Mutating a minibinder against a bacterial nucleotidyl transferase domain protein

The target is a bacterial polymerase nucleotidyl transferase domain-containing protein.

Target sequence: MKLEFNAEAVRQFCRERGVARLELFGSALRDDFRPDSDADLLCTMKPEQECTLLGWVDMQFKLEEIFGRRVDLVSRHGIERSKNRFRRPAILSTAVPIFVADHVDCSAVSDGSNSPVPASQAPN

Starting binder sequence: SYDEELLAYINQLDEIIREFNNNPGLSEEDKEQLFEEFLAIADKIIRIYNRMPGPSILARRVMKGVKIGYREMREVVIPQ

The predicted pose of the binder on its target:
């Protein structure tokens, strides 16, 4: 089956919590995805956004409410620094974005500087 | 209270993770040392948790936070 989710709810959540990028990976991208499968999400926070460990737990619970299933919320920054040489490229080369923070398309000097480059903090 | 002790410890874990993630001057040995410090505090949290008559909602969330932090640091520190 395919993972279905409320895209507007995800967008509102990401804006509220300071998420720069949210991506699907893992079984949700495969044809063997089941009704009881977890949703594996790769998360990039905006550079200015701090997140504590309890904050990350709360985000995971809120996303579970939105997705209607268990969510494994993984830091993109953490995977990028992973010493697992198989897991790192497997996740990073296959992840599919479901939210990217809006970026004003002006010259880089004229607007607020949302960075489209992932520069998230790992969960704290 | 048990909950106040748990909050104090998870706040210390947050500080370790902030240093681990945001200090560009860390050597690999420094990262290993921070991971060991994380594990020492995590052990204190687990001992409090095991002494509670029944874990509170906060205690259960703290344990989830510990697991998340552990997984993140281990991913970076331990070679595959």
């Amino acid at each position: 089956m395919k993972l279905e989710f409320n895209a507007e709810a995800v967008r509102q959540f990401c804006r509220e919590r300071g998420v720069a990028r949210l991506e699907l990976f893992g079984s949700a991208l495969r044809d063997d995805f089941r009704p009881d499968s977890d949703a594996d999400l790769l998360c990039t926070m905006k550079p200015e956004q701090e997140c504590t460990l309890l904050g990350w737990v709360d985000m995971q619970f809120k996303l579970e409410e939105i997705f209607g299933r268990r969510v494994d919320l993984v830091s993109r920054h953490g995977i990028e620094r992973s010493k697992n040489r198989f897991r790192r490229p497997a996740i990073l080369s296959t992840a599919v974005p479901i939210f990217v923070a809006d970026h004003v398309d002006c010259s880089a000097v004229s607007d607020g500087s949302n960075s489209p480059v992932p520069a998230s903090q790992a969960p704290n | 209270s048990y909950d106040e002790e748990l909050l104090a410890y998870i706040n210390q874990l947050d500080e370790i993770i902030r240093e681990f993630n945001n200090n560009p001057g860390l050597s690999e040995e420094d990262k290993e040392q921070l991971f060991e410090e994380f594990l020492a505090i995590a052990d204190k949290i687990i001992r409090i948790y095991n002494r509670m008559p029944g874990p509170s909602i906060l205690a259960r969330r703290v344990m989830k936070g510990v697991k998340i932090g552990y997984r993140e640091m281990r991913e970076v520190v331990i070679p595959q």

All structures and outcomes here are computed predictions, and none has been tested by experiment.

The first variant puts tryptophan in place of Phe20, on the binder's first helix. The phenylalanine lies against the target's Arg81 and hydrogen bonds to it through the backbone. The mutation is predicted to be very damaging, and the starting design stays. The variant has no reliable placement on the target, so I can only infer that the larger indole fits poorly beside that arginine.

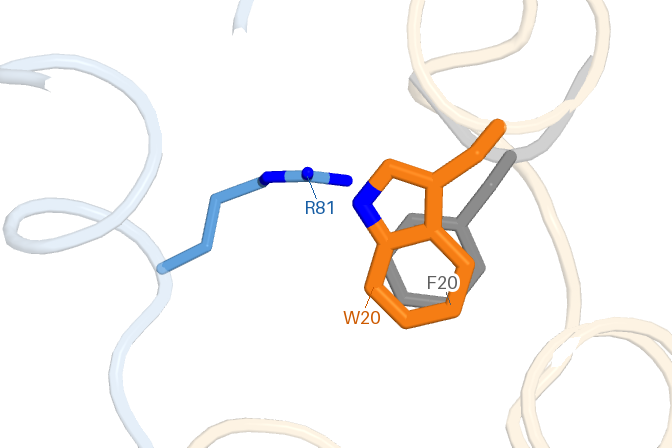
Tryptophan (orange) in place of Phe20 (gray), laid onto the earlier design's pose, with the target's Arg81 in blue. Here and below, any dashes link polar atoms that lie close in one sampled model; some don't hold up in repeat predictions, and the text doesn't count them.

On the same helix, the next variant has asparagine in place of Arg18, which forms a salt bridge with the target's Glu50. The modelled interaction gets much weaker, so arginine is kept. Asn18 makes no lasting contact, the binder's Phe20 loses its hold on target Arg81, and the binder's Glu75 comes off target Ile79. Asparagine is probably too short to reach the glutamate, and the loss seems to loosen other parts of the interface.

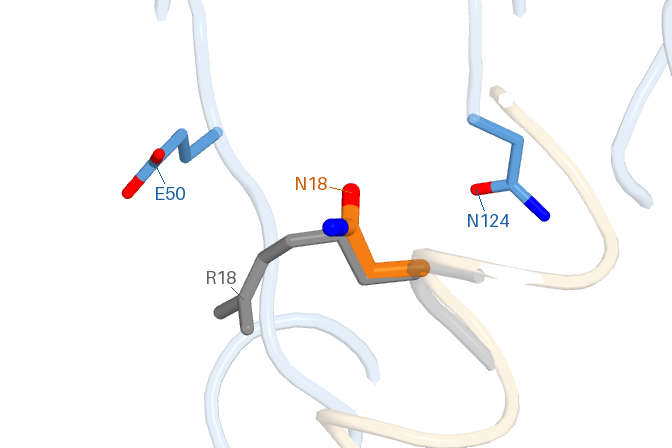
Asparagine in place of Arg18, with the target's Glu50 and Asn124.

On the third helix, leucine in place of Val62 comes together with tyrosine in place of Gly65. The valine grazes the target's Leu54, and the glycine its Leu53 and Val57. This pair is computed to be highly unfavorable and is dropped. No convincing complex emerges. Added bulk may hold the helix off this hydrophobic surface, though this variant cannot separate the two mutations.

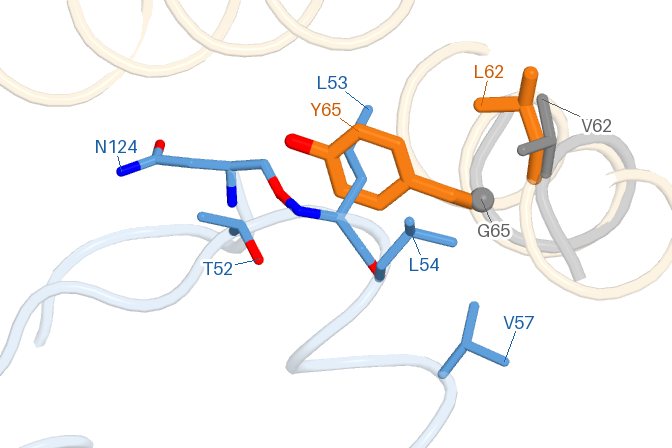
Leucine in place of Val62 and tyrosine in place of Gly65, overlaid on the earlier pose near the target's Thr52, Leu53, Leu54 and Val57.

Near the binder's N terminus, aspartate goes in place of Tyr2, which has no regular contact with the target. The mutation is predicted to be helpful, and this becomes the best design so far. Asp2 makes no regular contact either, so the interface does not explain the gain.

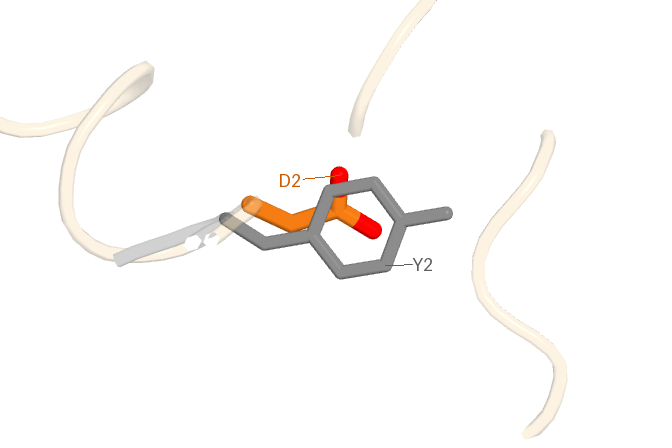
Aspartate in place of Tyr2, with no target residue close enough to draw.

With Asp2 carried forward, the next variant has leucine in place of Ile17 on the first helix and alanine in place of Glu29 on the second. Neither original residue consistently touches the target. The modelled interaction gets stronger, and both mutations are kept. Leu17 now rests against the target's Leu53, while Ala29 stays out of the interface. Extra hydrophobic contact is a plausible reason, but neither mutation can be credited alone.

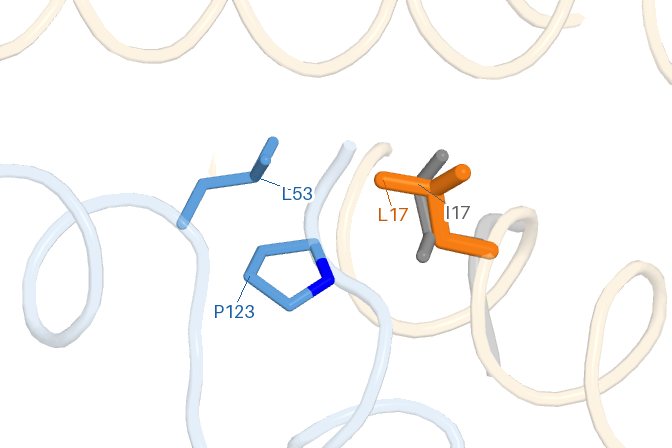
Leucine in place of Ile17, with the target's Leu53 and Pro123.

Phenylalanine then goes in place of both Arg18, the partner of the target's Glu50, and Ile68, which meets the target's Trp56 from the third helix. The pair is predicted to be harmless but no real advance, and it is not adopted. Each ring lies against its predecessor's partner. The binder's Asn21 also gains contact with target His77, and its Glu72 a hydrogen bond to target Ser75. Since phenylalanine still reaches the glutamate where asparagine did not, reach may matter more than charge at position 18, although Phe68 could be masking a loss.

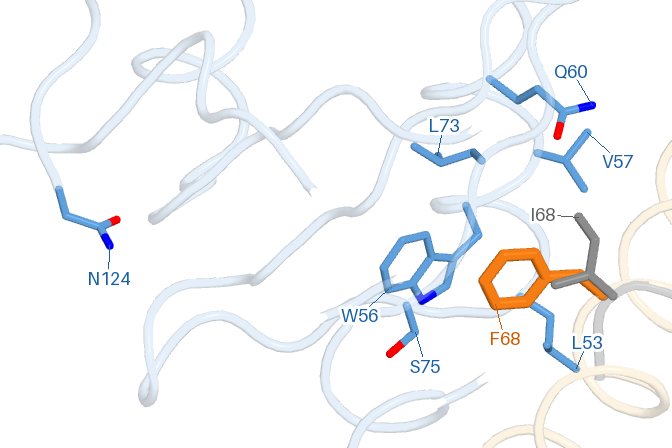
Phenylalanine in place of Ile68, with target residues including Leu53, Trp56, Val57 and Ser75.

Back on the first helix, isoleucine is tried in place of Leu13, which sits against the target's Leu53. This is computed to be unfavorable, and leucine stays. Ile13 only brushes that target leucine, and the binder's Glu75 loses contact with target Ile79. The two isomers are similarly hydrophobic, so shape is the likely cause: isoleucine branches nearer the backbone and puts less bulk at its tip.

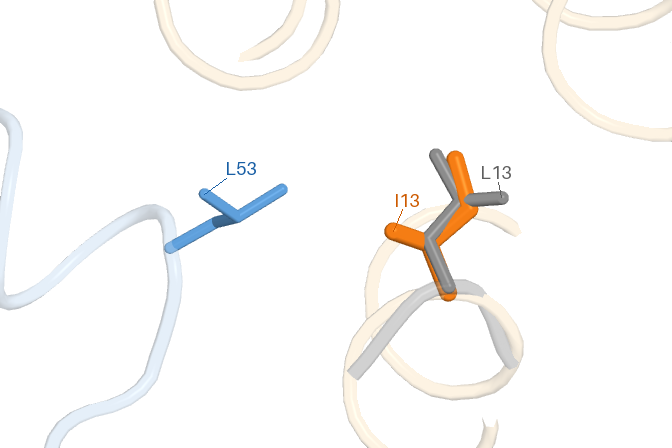
Isoleucine in place of Leu13, beside the target's Leu53.

The next variant has isoleucine in place of Lys64 and methionine in place of Gly69, both on the third helix. The lysine lies across the target's Val57 and Phe61, while the glycine hardly reaches the target's Leu53. Together they are predicted to be advantageous, and both join the best design so far. Ile64 keeps the lysine's partners, and Met69 settles onto that leucine. Isoleucine may suit a nonpolar surface better than a charged side chain does, and flexible methionine may fill space that glycine left empty. Either or both could supply the gain.

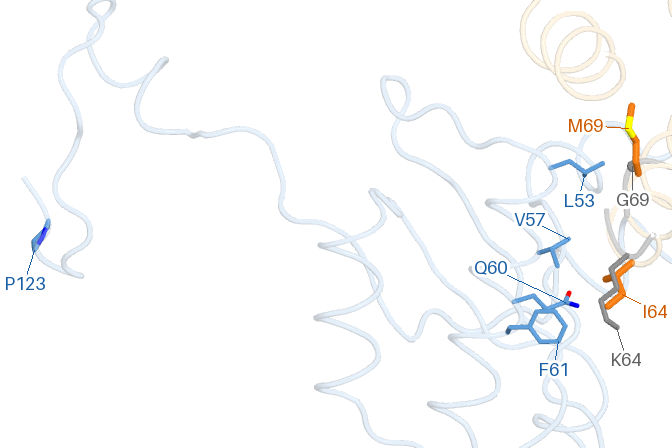
Isoleucine in place of Lys64 and methionine in place of Gly69, with the target's Leu53, Val57, Gln60 and Phe61.

On that background come isoleucine in place of Arg61 and histidine in place of Glu72, again on the third helix. The arginine leans on the target's Val57 and Phe61 and forms a salt bridge with its Asp58. The glutamate now hydrogen bonds to the backbone of the target's Ser75. The modelled interaction gets far weaker, and neither mutation is kept. There is no dependable pose to inspect. Isoleucine cannot pair with an aspartate, and histidine may miss the backbone hydrogen bond, so either could be responsible.

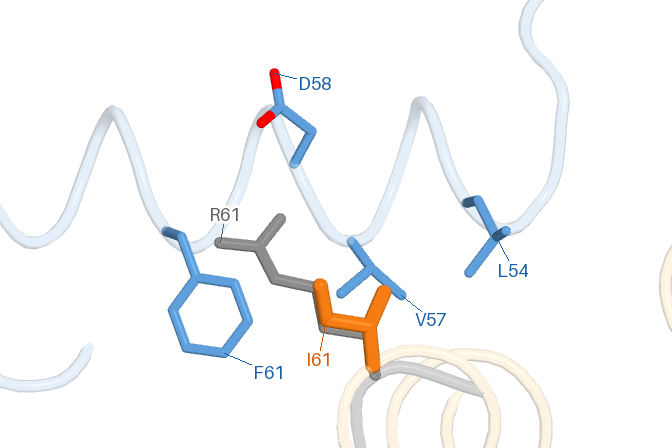
Isoleucine in place of Arg61, superposed on the earlier pose with the target's Leu54, Val57, Asp58 and Phe61.

Isoleucine then returns in place of Leu17, along with lysine in place of Arg71 on the third helix. In the best design so far, the leucine only skims the target's Leu53, and the arginine forms a salt bridge with the target's Asp72. The pair is predicted to be tolerated, with no clear gain, and is not carried forward. Ile17 now lies against target Leu53 while the binder's Leu13 gives up that contact, and Lys71 finds no steady partner. This suggests that the salt bridge is dispensable and that either isomer can serve at position 17.

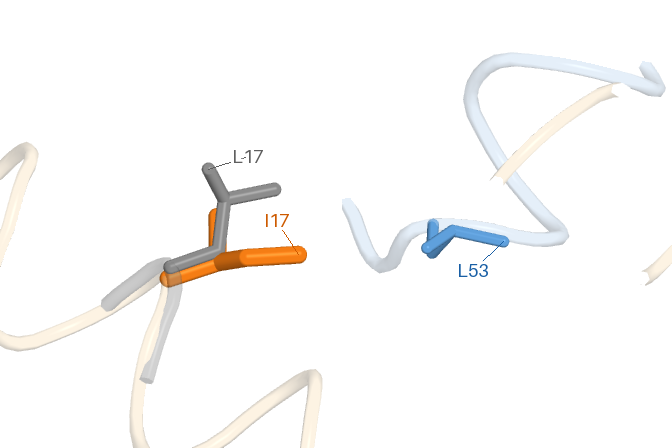
Isoleucine in place of Leu17, next to the target's Leu53.

Another third-helix variant combines phenylalanine in place of Ile68 with glutamine in place of Val76. The isoleucine contacts the target's Trp56. The valine sits against the target's Gly78 and Arg81 and makes a backbone hydrogen bond to its Lys83. This combination is predicted to be harmful and is set aside. Phe68 touches target Leu53 as well as Trp56, but Gln76 retains only the contact with target Arg81, and the binder's Phe20 and Asn21 lose their grip on that arginine. I suspect the glutamine, since Phe68 was accommodated earlier, although that was with a different partner mutation and before Met69 arrived next door.

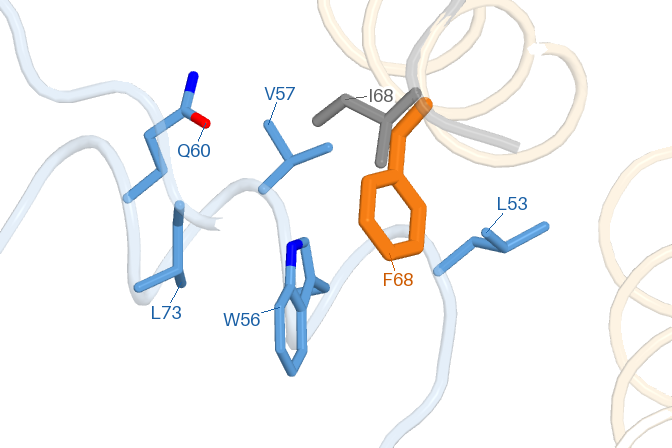
Phenylalanine in place of Ile68, among the target's Leu53, Trp56, Val57, Gln60 and Leu73.

Tyrosine in place of Gly65 is now tried alone, where the glycine lightly touches the target's Leu53 and Val57. The result is computed to be strongly unfavorable, and glycine remains. Again the binder finds no well-defined position, and this time the tyrosine is enough to cause it. The third helix probably passes too close to the target here to admit a large ring.

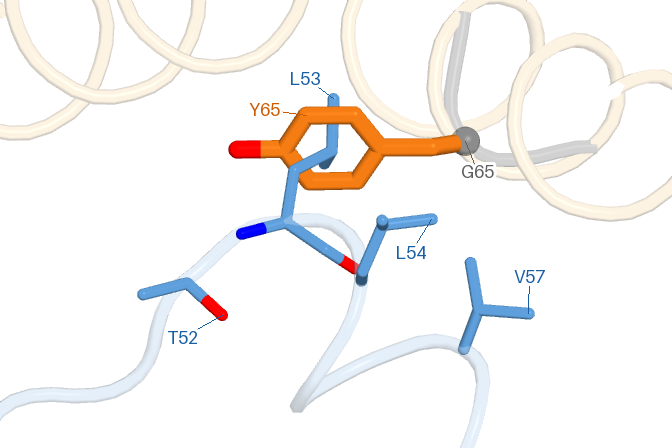
Tyrosine in place of Gly65, laid onto the earlier pose with the target's Thr52, Leu53, Leu54 and Val57.

The first helix next receives isoleucine in place of Leu7 and aspartate in place of Asn21. The leucine grazes the target's Leu54. The asparagine rests on the target's His77, makes a backbone hydrogen bond to it, and also hydrogen bonds to target Arg81. The pair is predicted to be very harmful and is discarded. Ile7 has no lasting contact, Asp21 trades the asparagine's contacts for a salt bridge with the same arginine, and the binder's Val76 loses its backbone hydrogen bond to target Lys83. A new charge pair apparently does not repay these losses, though the blame cannot be divided between the mutations.

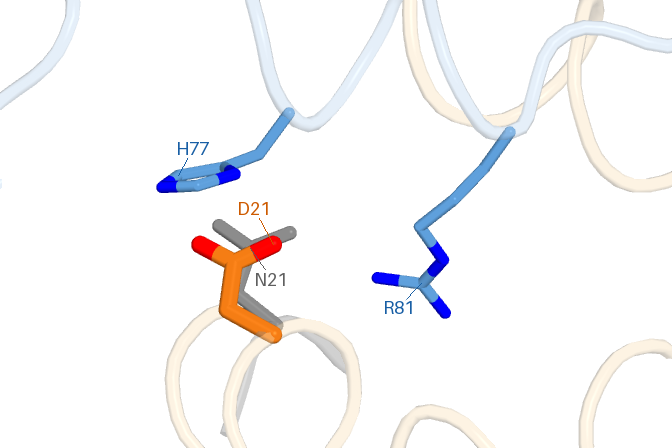
Aspartate in place of Asn21, with the target's His77 and Arg81.

Glycine in place of Asp14, on the first helix, is paired with serine in place of Val66, on the third. The aspartate lies against the target's Thr52 and hydrogen bonds to the backbone of its Leu53, a residue the valine just brushes. The modelled interaction becomes much weaker, leaving the best design so far unchanged. No trustworthy pose results. Aspartate is well suited to accepting a hydrogen bond from an exposed amide at the start of a helix, which may be its job here. Both replacements also tend to destabilize helices.

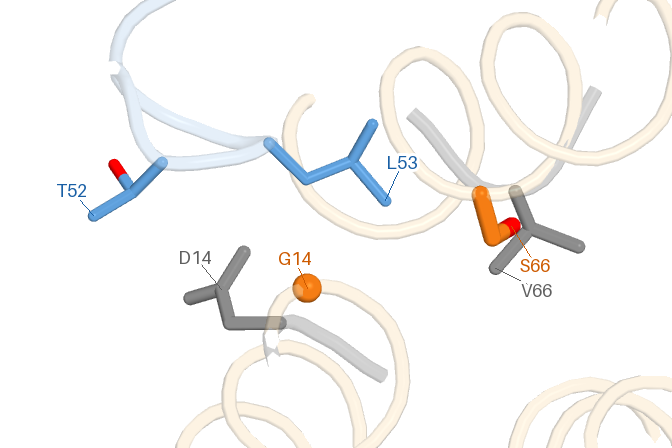
Glycine in place of Asp14 and serine in place of Val66, overlaid on the earlier pose beside the target's Thr52 and Leu53.

Tyrosine then goes in place of both Ile10 and Pro79. The isoleucine, on the first helix, nestles against the target's Leu53 and Leu54, and the proline, in the binder's C-terminal loop, touches the target's Lys83. These mutations are predicted to be severely damaging and are not retained. The complex cannot be modelled with confidence. A large ring with a polar tip may fit badly against the leucines, but losing the proline's rigidity could also matter.

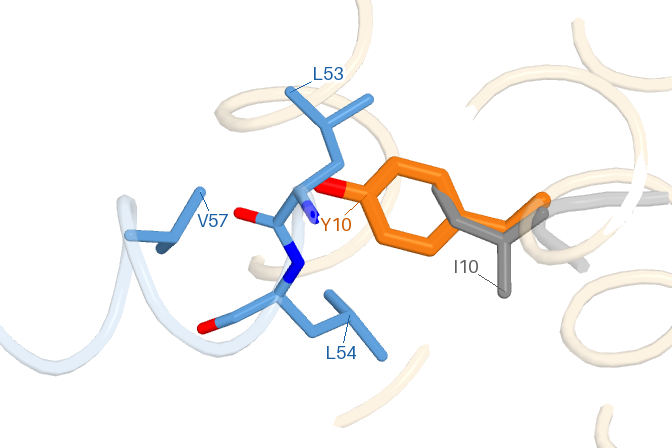
Tyrosine in place of Ile10, set on the earlier pose with the target's Leu53, Leu54 and Val57.

Methionine in place of Arg18 and leucine in place of Phe20 alter the first-helix residues that engage the target's Glu50 and Arg81, respectively. The variant is computed to be very unfavorable, so both original residues stay. It has no settled placement on the target. Because an earlier variant managed without the charge at position 18, I lean toward the loss of the aromatic face against the target's arginine, but methionine may contribute too.

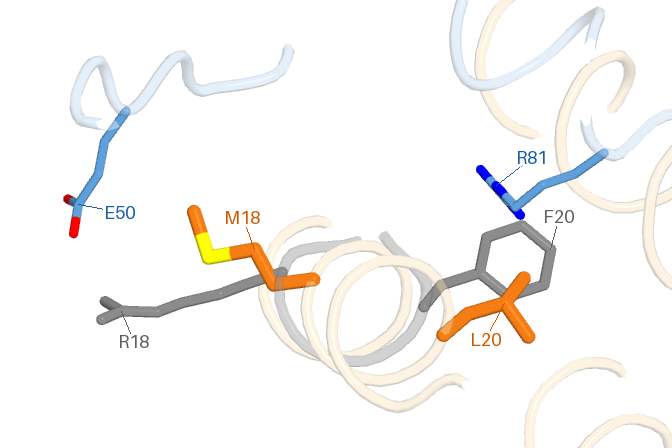
Methionine in place of Arg18 and leucine in place of Phe20, with the target's Glu50 and Arg81.

On the third helix, serine in place of Arg61 comes with arginine in place of Glu72. The original arginine spans the target's Val57, Asp58 and Phe61, and the glutamate bonds to the backbone of its Ser75. The modelled interaction gets a great deal weaker, and the pair is dropped. Without a reliable pose, the reasons are conjecture: serine has neither arginine's reach nor its charge, and arginine cannot stand in for glutamate as a hydrogen bond acceptor. These positions only ever change together, so their separate importance is unresolved.

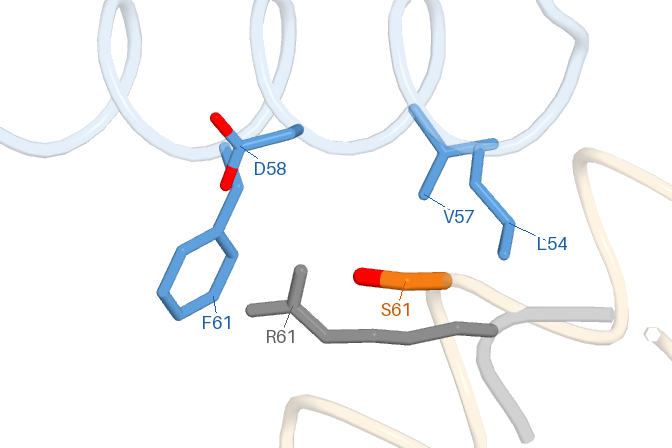
Serine in place of Arg61, with the target's Leu54, Val57, Asp58 and Phe61.

The best design overall carries aspartate in place of Tyr2, leucine in place of Ile17, alanine in place of Glu29, isoleucine in place of Lys64 and methionine in place of Gly69. It is computed to be far more favorable than the starting design, and its interface is predicted with confidence.

Final binder sequence: SDDEELLAYINQLDEILREFNNNPGLSEADKEQLFEEFLAIADKIIRIYNRMPGPSILARRVMIGVKIMYREMREVVIPQ

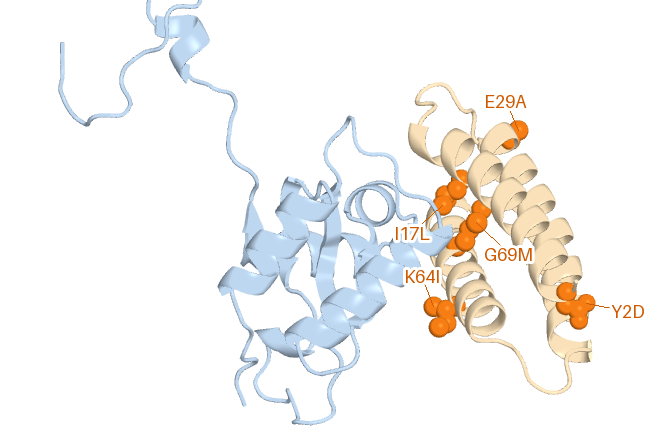
The whole final complex, with the target pale blue, the binder pale orange and the side chains that differ from the start as orange spheres.

Against this target, the predictions favor a close aliphatic fit over the hydrophobic patch formed by its Leu53, Leu54, Trp56, Val57 and Phe61. The binder covers it with Ile10, Leu13, Ile64, Ile68 and Met69, keeping glycine at position 65, where room seems scarce. Polar binder residues line the edges: Asp14 and Glu72 hydrogen bond to the target's backbone, Arg61 combines nonpolar contact with a salt bridge to target Asp58, and position 18 appears to need enough length to reach target Glu50.

The other anchor is the target's stretch from His77 to Arg87. Around its Arg81, the predictions favor the binder's aromatic Phe20, neutral Asn21 and compact, nonpolar Val76. The binder's Glu75 engages target Ser82, Lys83 and Arg87, and its Glu28 pairs with that same lysine, though neither glutamate was varied.

The single mutations argue against tyrosine at binder position 65, tryptophan at 20, isoleucine at 13 and asparagine at 18. Less directly, the paired mutations argue against a bulky ring at 10 and against giving up Asp14, Asn21, or Arg61 and Glu72 together. Salt bridges alone are a poor guide, since one variant loses that of Arg71 with little predicted effect and another gains one at position 21 yet fares much worse. What the predictions favor is a side chain whose shape fits its site and leaves the surrounding hydrogen bonds intact.